Designing an antibody Fv against a Neisseriaceae single-stranded DNA-binding protein

The starting design is an antibody Fv whose heavy (VH) and light (VL) domains sit across strands, a helix and a loop of a Neisseriaceae single-stranded DNA-binding protein. All structures and binding effects described here are computed, not measured.

Target: MPYINKIEVMGNLAKDPELRYMPDGTPTTKITVAVAEKWTDKKTKELKEHVEWCPVLLYGRHAEVVCRYMKKGDCIQVYGKLRTRQYKDQSGNDRSVTEVIANEMQIIHTANRHTPSGNDIPQDGSLYNMM

Starting design: VH: EVQLQESGPSLVKPSQTLSLTCSVTGDSITYSWWSWIRKFPGNKLEYMGYIDFEGLTSYHPSLKSRISITRDTSKNQYYLQLNSVTTEDTATYYCASEDRYVWGAGTTVTVSS VL: DIVLTQSPATLSVTPGDSVSLSCRASQSIIELLHWYQQKSHESPRLLIKYANELLSGIPSRFSGSGSGTDFTLSINSVETEDFGMYFCQQLFQTHLTFGGGTKLEIK

The two are predicted to dock like this:
Amino acid sequence: MPYINKIEVMGNLAKDPELRYMPDGTPTTKITVAVAEKWTDKKTKELKEHVEWCPVLLYGRHAEVVCRYMKKGDCIQVYGKLRTRQYKDQSGNDRSVTEVIANEMQIIHTANRHTPSGNDIPQDGSLYNMM
Amino acid sequence: EVQLQESGPSLVKPSQTLSLTCSVTGDSITYSWWSWIRKFPGNKLEYMGYIDFEGLTSYHPSLKSRISITRDTSKNQYYLQLNSVTTEDTATYYCASEDRYVWGAGTTVTVSS
Amino acid sequence: DIVLTQSPATLSVTPGDSVSLSCRASQSIIELLHWYQQKSHESPRLLIKYANELLSGIPSRFSGSGSGTDFTLSINSVETEDFGMYFCQQLFQTHLTFGGGTKLEIK
């Protein structure tokens, strides 16, 4: 029987990405993409928000690109498939995690960081980037 | 040392399917990413698509309706299939590994009646 | 699609000359640009990744610069082995594209 396992998420990086390597030397990084939904509560007139925290694994040039050019709060779109893996936590308990295994990505927005000049320090505009 | 070698027909008739094989030695195709790129007469390069270590594919949108990239991990080979070719598909076809910075030597395919 | 425009289309020089090859992107690609060399009857070879990072084993006479939309590949004191085609490639969009190339030829 044919099956479909495809997922697409777009949102903001929850933290700065860190570059790692697989045993064969392939670059890899794990990011968390915050996918927000916002609405106005009809009764209270308050802005409400729900955030889905999507773990994403990136490999190869996608891992390099994300780690070189993106930071917390920047916006990324990723495409891939879901993978659930099992592991033992620090206490020895069996755990599982479901992650997006990305094979395509697109930078949507990065904070206003211009060409490096040696004198410029990028402004951390995480509040600006969460919009 | 990773080496890639393209193989397949040098002549294909219009409307037929172009099928090429990339044979990989010195590394397993279950690691890294494996691409197909072509060079047209006149030196224009086109990135056609890739298959990653998980077997997921990504294709150039202009080719998406007629391209397929597959693999056989037991033979350490991956394949290009391009349906409904025209004379505009005449090109030199390369397989490549972006993570290893290695390209095959290329194979020239002419689409002609 | 991001269009990469390379200029000049052909550059004729004498060995020992210093040259610059231009690649201009139709929109900002930050620094996500690679430079390739393809000599006659050879497959392309990556020279510079991410605009300015020289690959191991590539002679130091090659260098890259630029960010945003304007990029330059420089060759200080061209050697006879450097003649051939040079291509830029953007990696910003998922649909990777190449420039049209610059032919570096002997005068």

Numbering is sequential along each chain, not an antibody scheme. Binder residues carry VH or VL; unlabelled residues belong to the target.

On the strands, VH E54 forms salt bridges with K81 and R83, VH F53 rests against Y59, and VL T94 hydrogen-bonds to the M105 backbone. On the helix, VH E98 pairs with R61 and VL E53 with R68, while VL L32 covers V65 and Y69. VH R100 reaches D24 in the loop.

1. With VH E54->I/VH L56->Y/VL I30->F/VL L96->D, predicted binding is far weaker than at the start. The model cannot place this variant reliably, so its contacts are unknown. Removing the acid that paired with K81 and R83 is a plausible cost, but no swap is isolated. The start remains the running best.

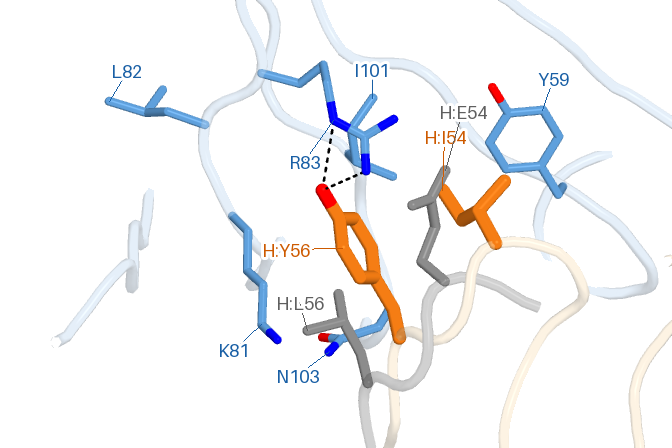
VH L56->Y/VH E54->I near target K81, R83, I101 and N103, with old side chains gray, new ones orange and target residues blue. Each close-up shows one of several predicted models, with close polar atoms joined by dashes; the text counts only contacts that most of the models share.

2. VL L32->A improves the modelled interface and is carried forward. Leucine lay against V65 and Y69; alanine keeps the Y69 contact, and both its backbone and that of VL E31 gain hydrogen bonds to Y69. The loop may settle differently against the tyrosine, although VL F92 loses a backbone hydrogen bond to Q106.

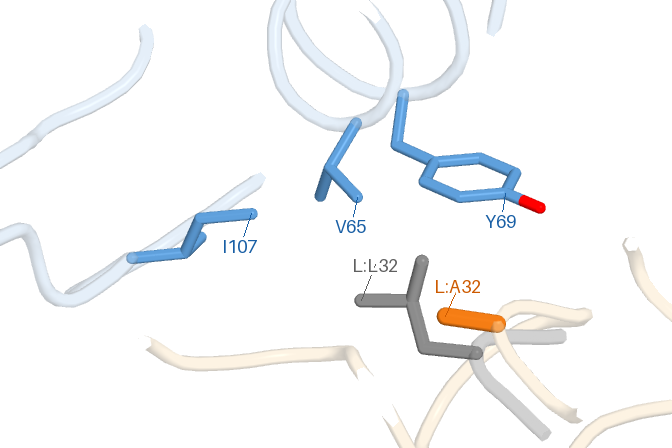
VL L32->A beside target V65, Y69 and I107.

3. Predicted binding is stronger with VH D52->N/VH R100->K, and both swaps join the running best. By now the aspartate only grazes N103, and the arginine D24 and T26; neither replacement holds a steady contact. Nearby, VH F53 gains M22 and VH L56 gains I101, while VH E54 loses its K81 salt bridge. The benefit may come indirectly from that added nonpolar packing.

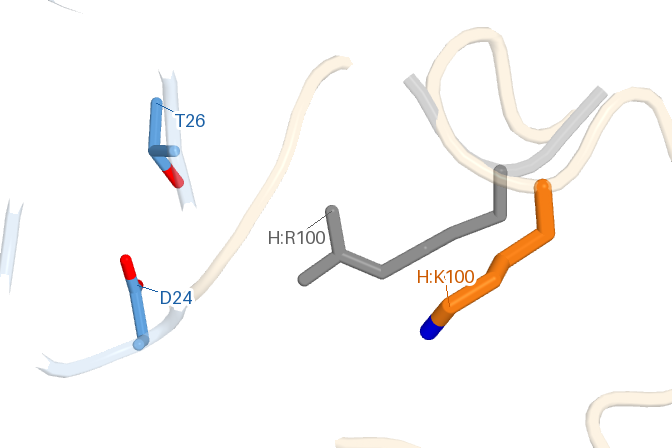
VH R100->K near target D24 and T26.

4. VL Q93->T leaves predicted binding about the same and is not kept. Threonine preserves the backbone hydrogen bond to R61, which needs no particular side chain. Packing against Q106 and the backbone-to-backbone bond between VL T94 and M105 disappear at little apparent cost.

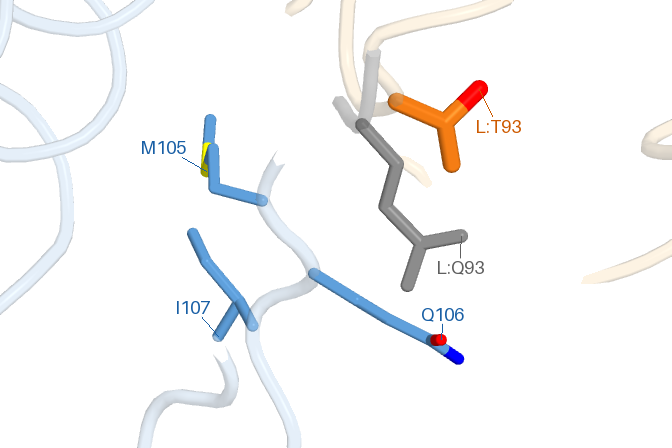
VL Q93->T beside target M105, Q106 and I107.

5. Under VH Y31->N/VH S32->A/VH Y50->R/VH T57->P, the modelled interface deteriorates, so the running best stands. VH N31 and VH R50 add hydrogen bonds to T26 and N103 respectively, but the new arginine brings positive charge close to R61. VH Y47 loses its bond to R61, and VH L56 leaves K81 and I101. Repulsion and lost packing may outweigh the added bonds.

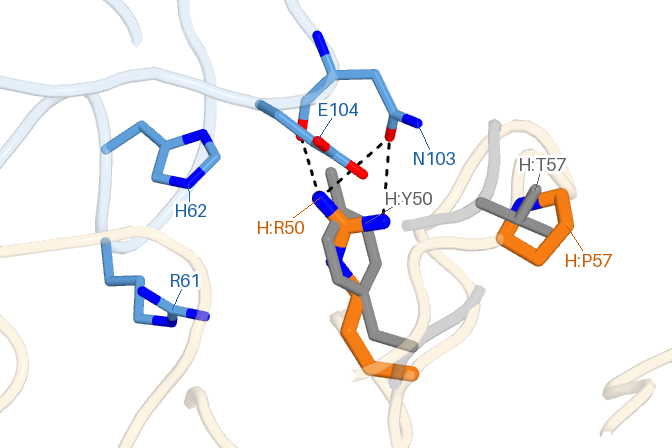
VH Y50->R/VH T57->P near target R61, H62, N103 and E104.

6. VL L91->V/VL Q93->T makes no real difference to predicted binding, and neither swap stays. The shorter valine only brushes V65, where leucine packed, and threonine behaves as in round 4. This V65 contact seems dispensable.

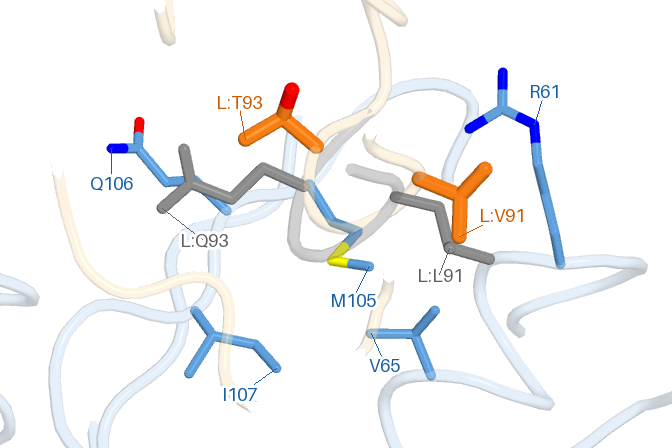
VL Q93->T/VL L91->V among target R61, V65 and Q106.

7. Predicted binding is weaker with VH F53->S/VH S58->R, and the pair is dropped. Arginine turns a hydrogen bond to E104 into a salt bridge, but the new serine loses the ring's packing against M22 and Y59. The charge pair probably cannot repay uncovering that hydrophobic patch, though the swaps are not tested separately.

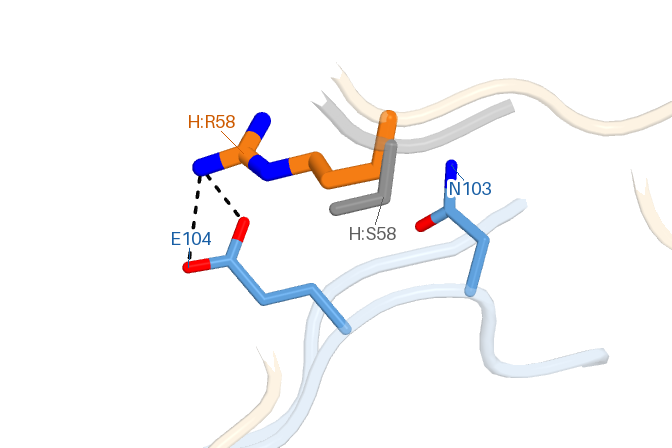
VH S58->R beside target N103 and E104.

8. The modelled interface improves with VH W33->L/VH F53->P/VL E31->K/VL L96->V, which becomes the running best. Tryptophan spanned Y59 through H62, whereas leucine touches only G60. Proline retains M22 and Y59, lysine retains the contacts with Y69, and valine largely withdraws from R61. Meanwhile VH Y31 gains M22 and P23. Less bulk may let VH settle against the target loop, but the credit belongs to the whole set.

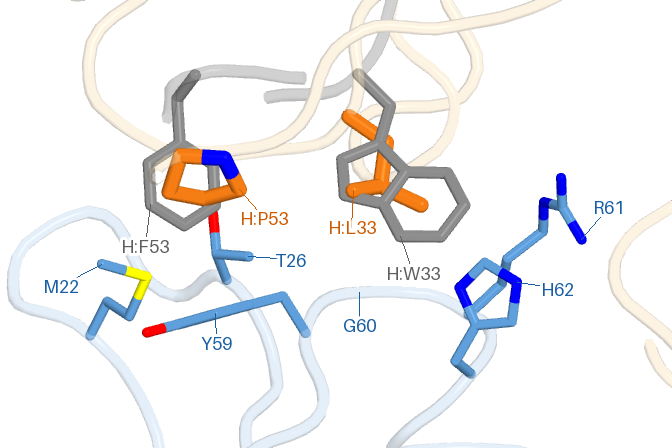
VH W33->L/VH F53->P near target M22, Y59, G60, R61 and H62.

9. VH D27->T/VH L56->Y/VH S58->Y/VL I30->F leaves predicted binding essentially level and is set aside. Threonine removes a negative charge near D24, and phenylalanine reaches T110 as well as Y69. However, VH Y56 gives up N103, and VH Y58 touches E104 without serine's hydrogen bond. Gains and losses may cancel.

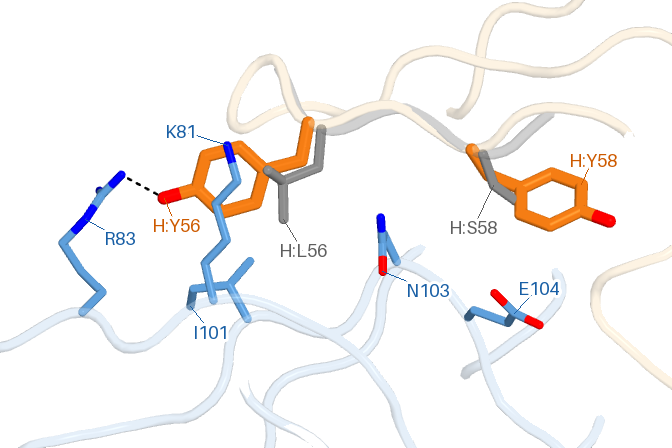
VH L56->Y/VH S58->Y near target K81, I101, N103 and E104.

10. With VL A32->M, predicted binding hardly moves, and alanine stays. Alanine now only skims Y69, while methionine lies against V65, Y69 and I107. VL Y50 gains helix contacts, but VL K31 loses Y69 and VL L91 loses V65, so filling this space appears to exchange one set of contacts for another.

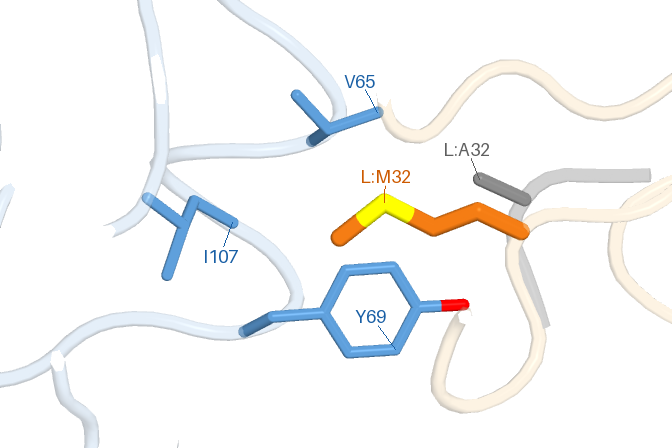
VL A32->M beside target V65, Y69 and I107.

11. The modelled interface is comparable after VH Y31->R, which is not adopted. Arginine keeps tyrosine's contacts with M22 and D24 but loses P23. No salt bridge to D24 appears: neighbouring opposite charges do not always pair.

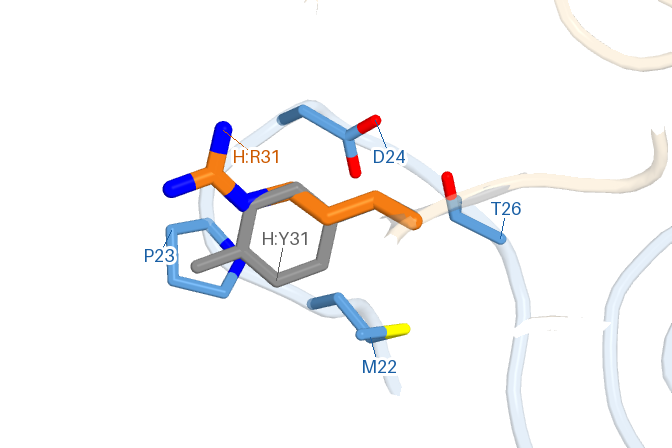
VH Y31->R near target M22, P23 and D24.

12. VH L56->T has little effect on predicted binding, so leucine remains. Threonine keeps N103 but no longer reaches K81 or I101, suggesting that this packing contributes little here.

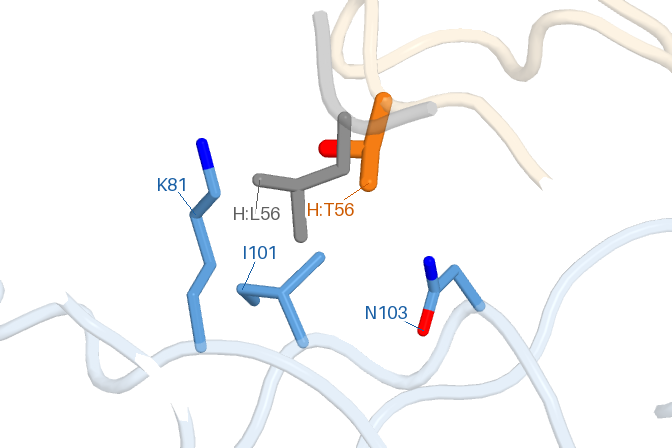
VH L56->T beside target K81, I101 and N103.

13. Predicted binding holds steady with VL A32->I, and the running best is unchanged. Isoleucine packs against V65 and Y69, but VL K31 and VL Q93 lose backbone hydrogen bonds to Y69 and R61 respectively. Since both isoleucine and methionine match alanine in this background, small size alone does not explain round 2.

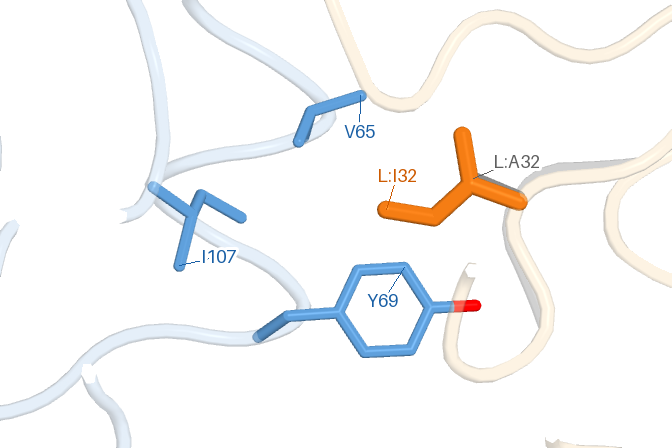
VL A32->I beside target V65, Y69 and I107.

14. With VH N52->Q/VH P53->F/VH E54->D/VL T94->E, the modelled interface deteriorates, and the set is discarded. Glutamine and phenylalanine preserve their predecessors' contacts. The shorter aspartate pairs with K81 instead of R83 and loses Y59 and I101. VL E94 gains a salt bridge to R61 but loses threonine's M105 bonds and its packing against H62 and E104. Either loss of fit could outweigh the new charge pairs.

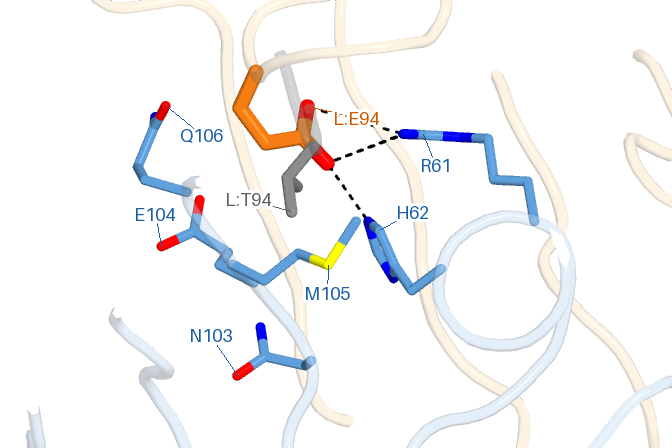
VL T94->E among target R61, H62, E104 and M105.

15. VH D99->W/VL T94->L gives weaker predicted binding and is not retained. Tryptophan lies along G25, T26 and P27, abandoning aspartate's hydrogen bond to the R61 backbone. Leucine touches Y79 and E104 but loses threonine's hydrogen bonds to R61, H62 and M105. Lacking a hydroxyl, it probably suits this polar site poorly, though either swap could be responsible.

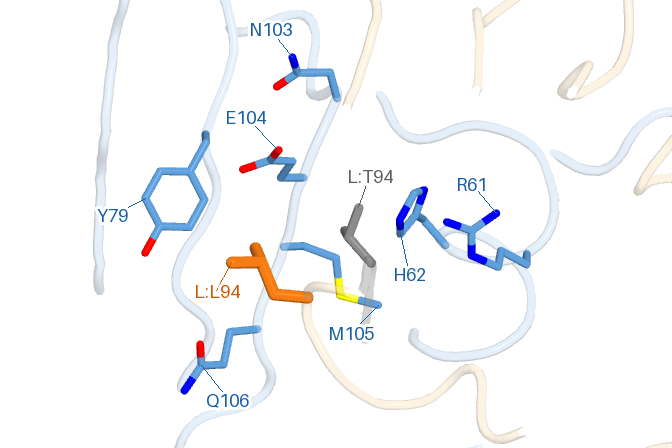
VL T94->L among target R61, H62, Y79, E104 and M105.

16. After VH D99->I/VL L91->V, predicted binding is much the same, and neither swap is kept. Isoleucine contacts T26, P27 and G60 without the R61 backbone bond; valine keeps R61 but loses V65. That bond thus looks expendable, pointing toward the lost threonine or tryptophan's bulk as the cost in round 15.

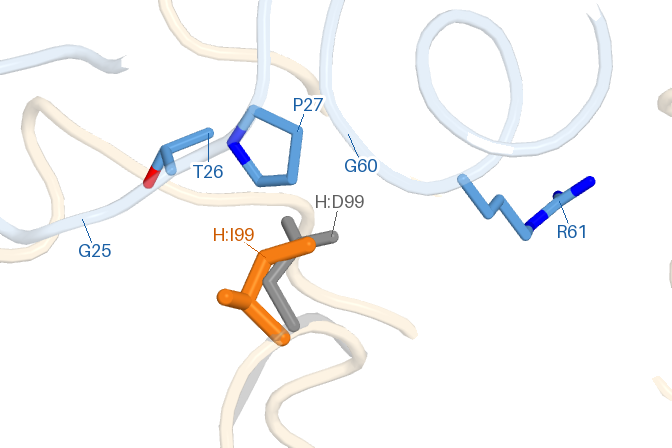
VH D99->I near target T26, P27, G60 and R61.

The overall best is the round 8 design, carrying VH W33->L/VH D52->N/VH F53->P/VH R100->K/VL E31->K/VL L32->A/VL L96->V. Its interface is confidently modelled, and its predicted binding is far stronger than the start's.

Final design: VH: EVQLQESGPSLVKPSQTLSLTCSVTGDSITYSLWSWIRKFPGNKLEYMGYINPEGLTSYHPSLKSRISITRDTSKNQYYLQLNSVTTEDTATYYCASEDKYVWGAGTTVTVSS VL: DIVLTQSPATLSVTPGDSVSLSCRASQSIIKALHWYQQKSHESPRLLIKYANELLSGIPSRFSGSGSGTDFTLSINSVETEDFGMYFCQQLFQTHVTFGGGTKLEIK

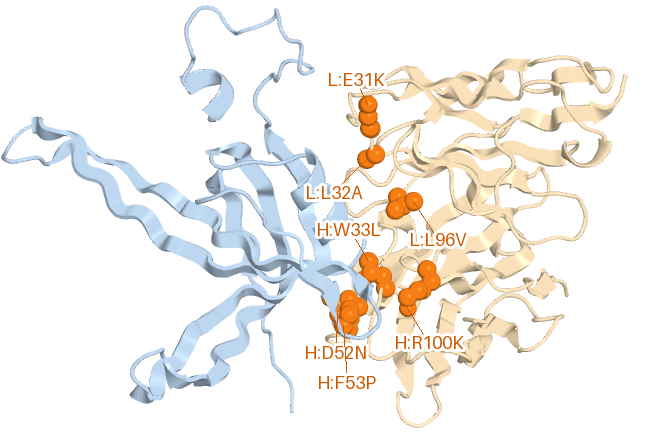
The final complex, with the target pale blue, the binder pale orange and side chains that differ from the start as orange spheres.

The predictions favor a binder that meets this target's arginines with acids: VH E54 at R83, VH E98 at R61 and VL E53 at R68, although the last two are never varied. They favor a small hydrogen-bonding side chain, VL T94, beside H62 and M105, and nonpolar cover for M22 and Y59 from proline or phenylalanine at VH 53. The evidence at VH 53, VH 54 and VL 94 comes from grouped swaps. The only isolated gain is alanine over leucine at VL 32, beside Y69, where methionine and isoleucine later do about as well.

VH 31, VH 56, VL 91 and VL 93 tolerate some variation. The predictions argue against placing positive charge beside R61, shortening or neutralizing VH E54, and giving up hydrophobic cover or a hydrogen-bond network for an extra salt bridge.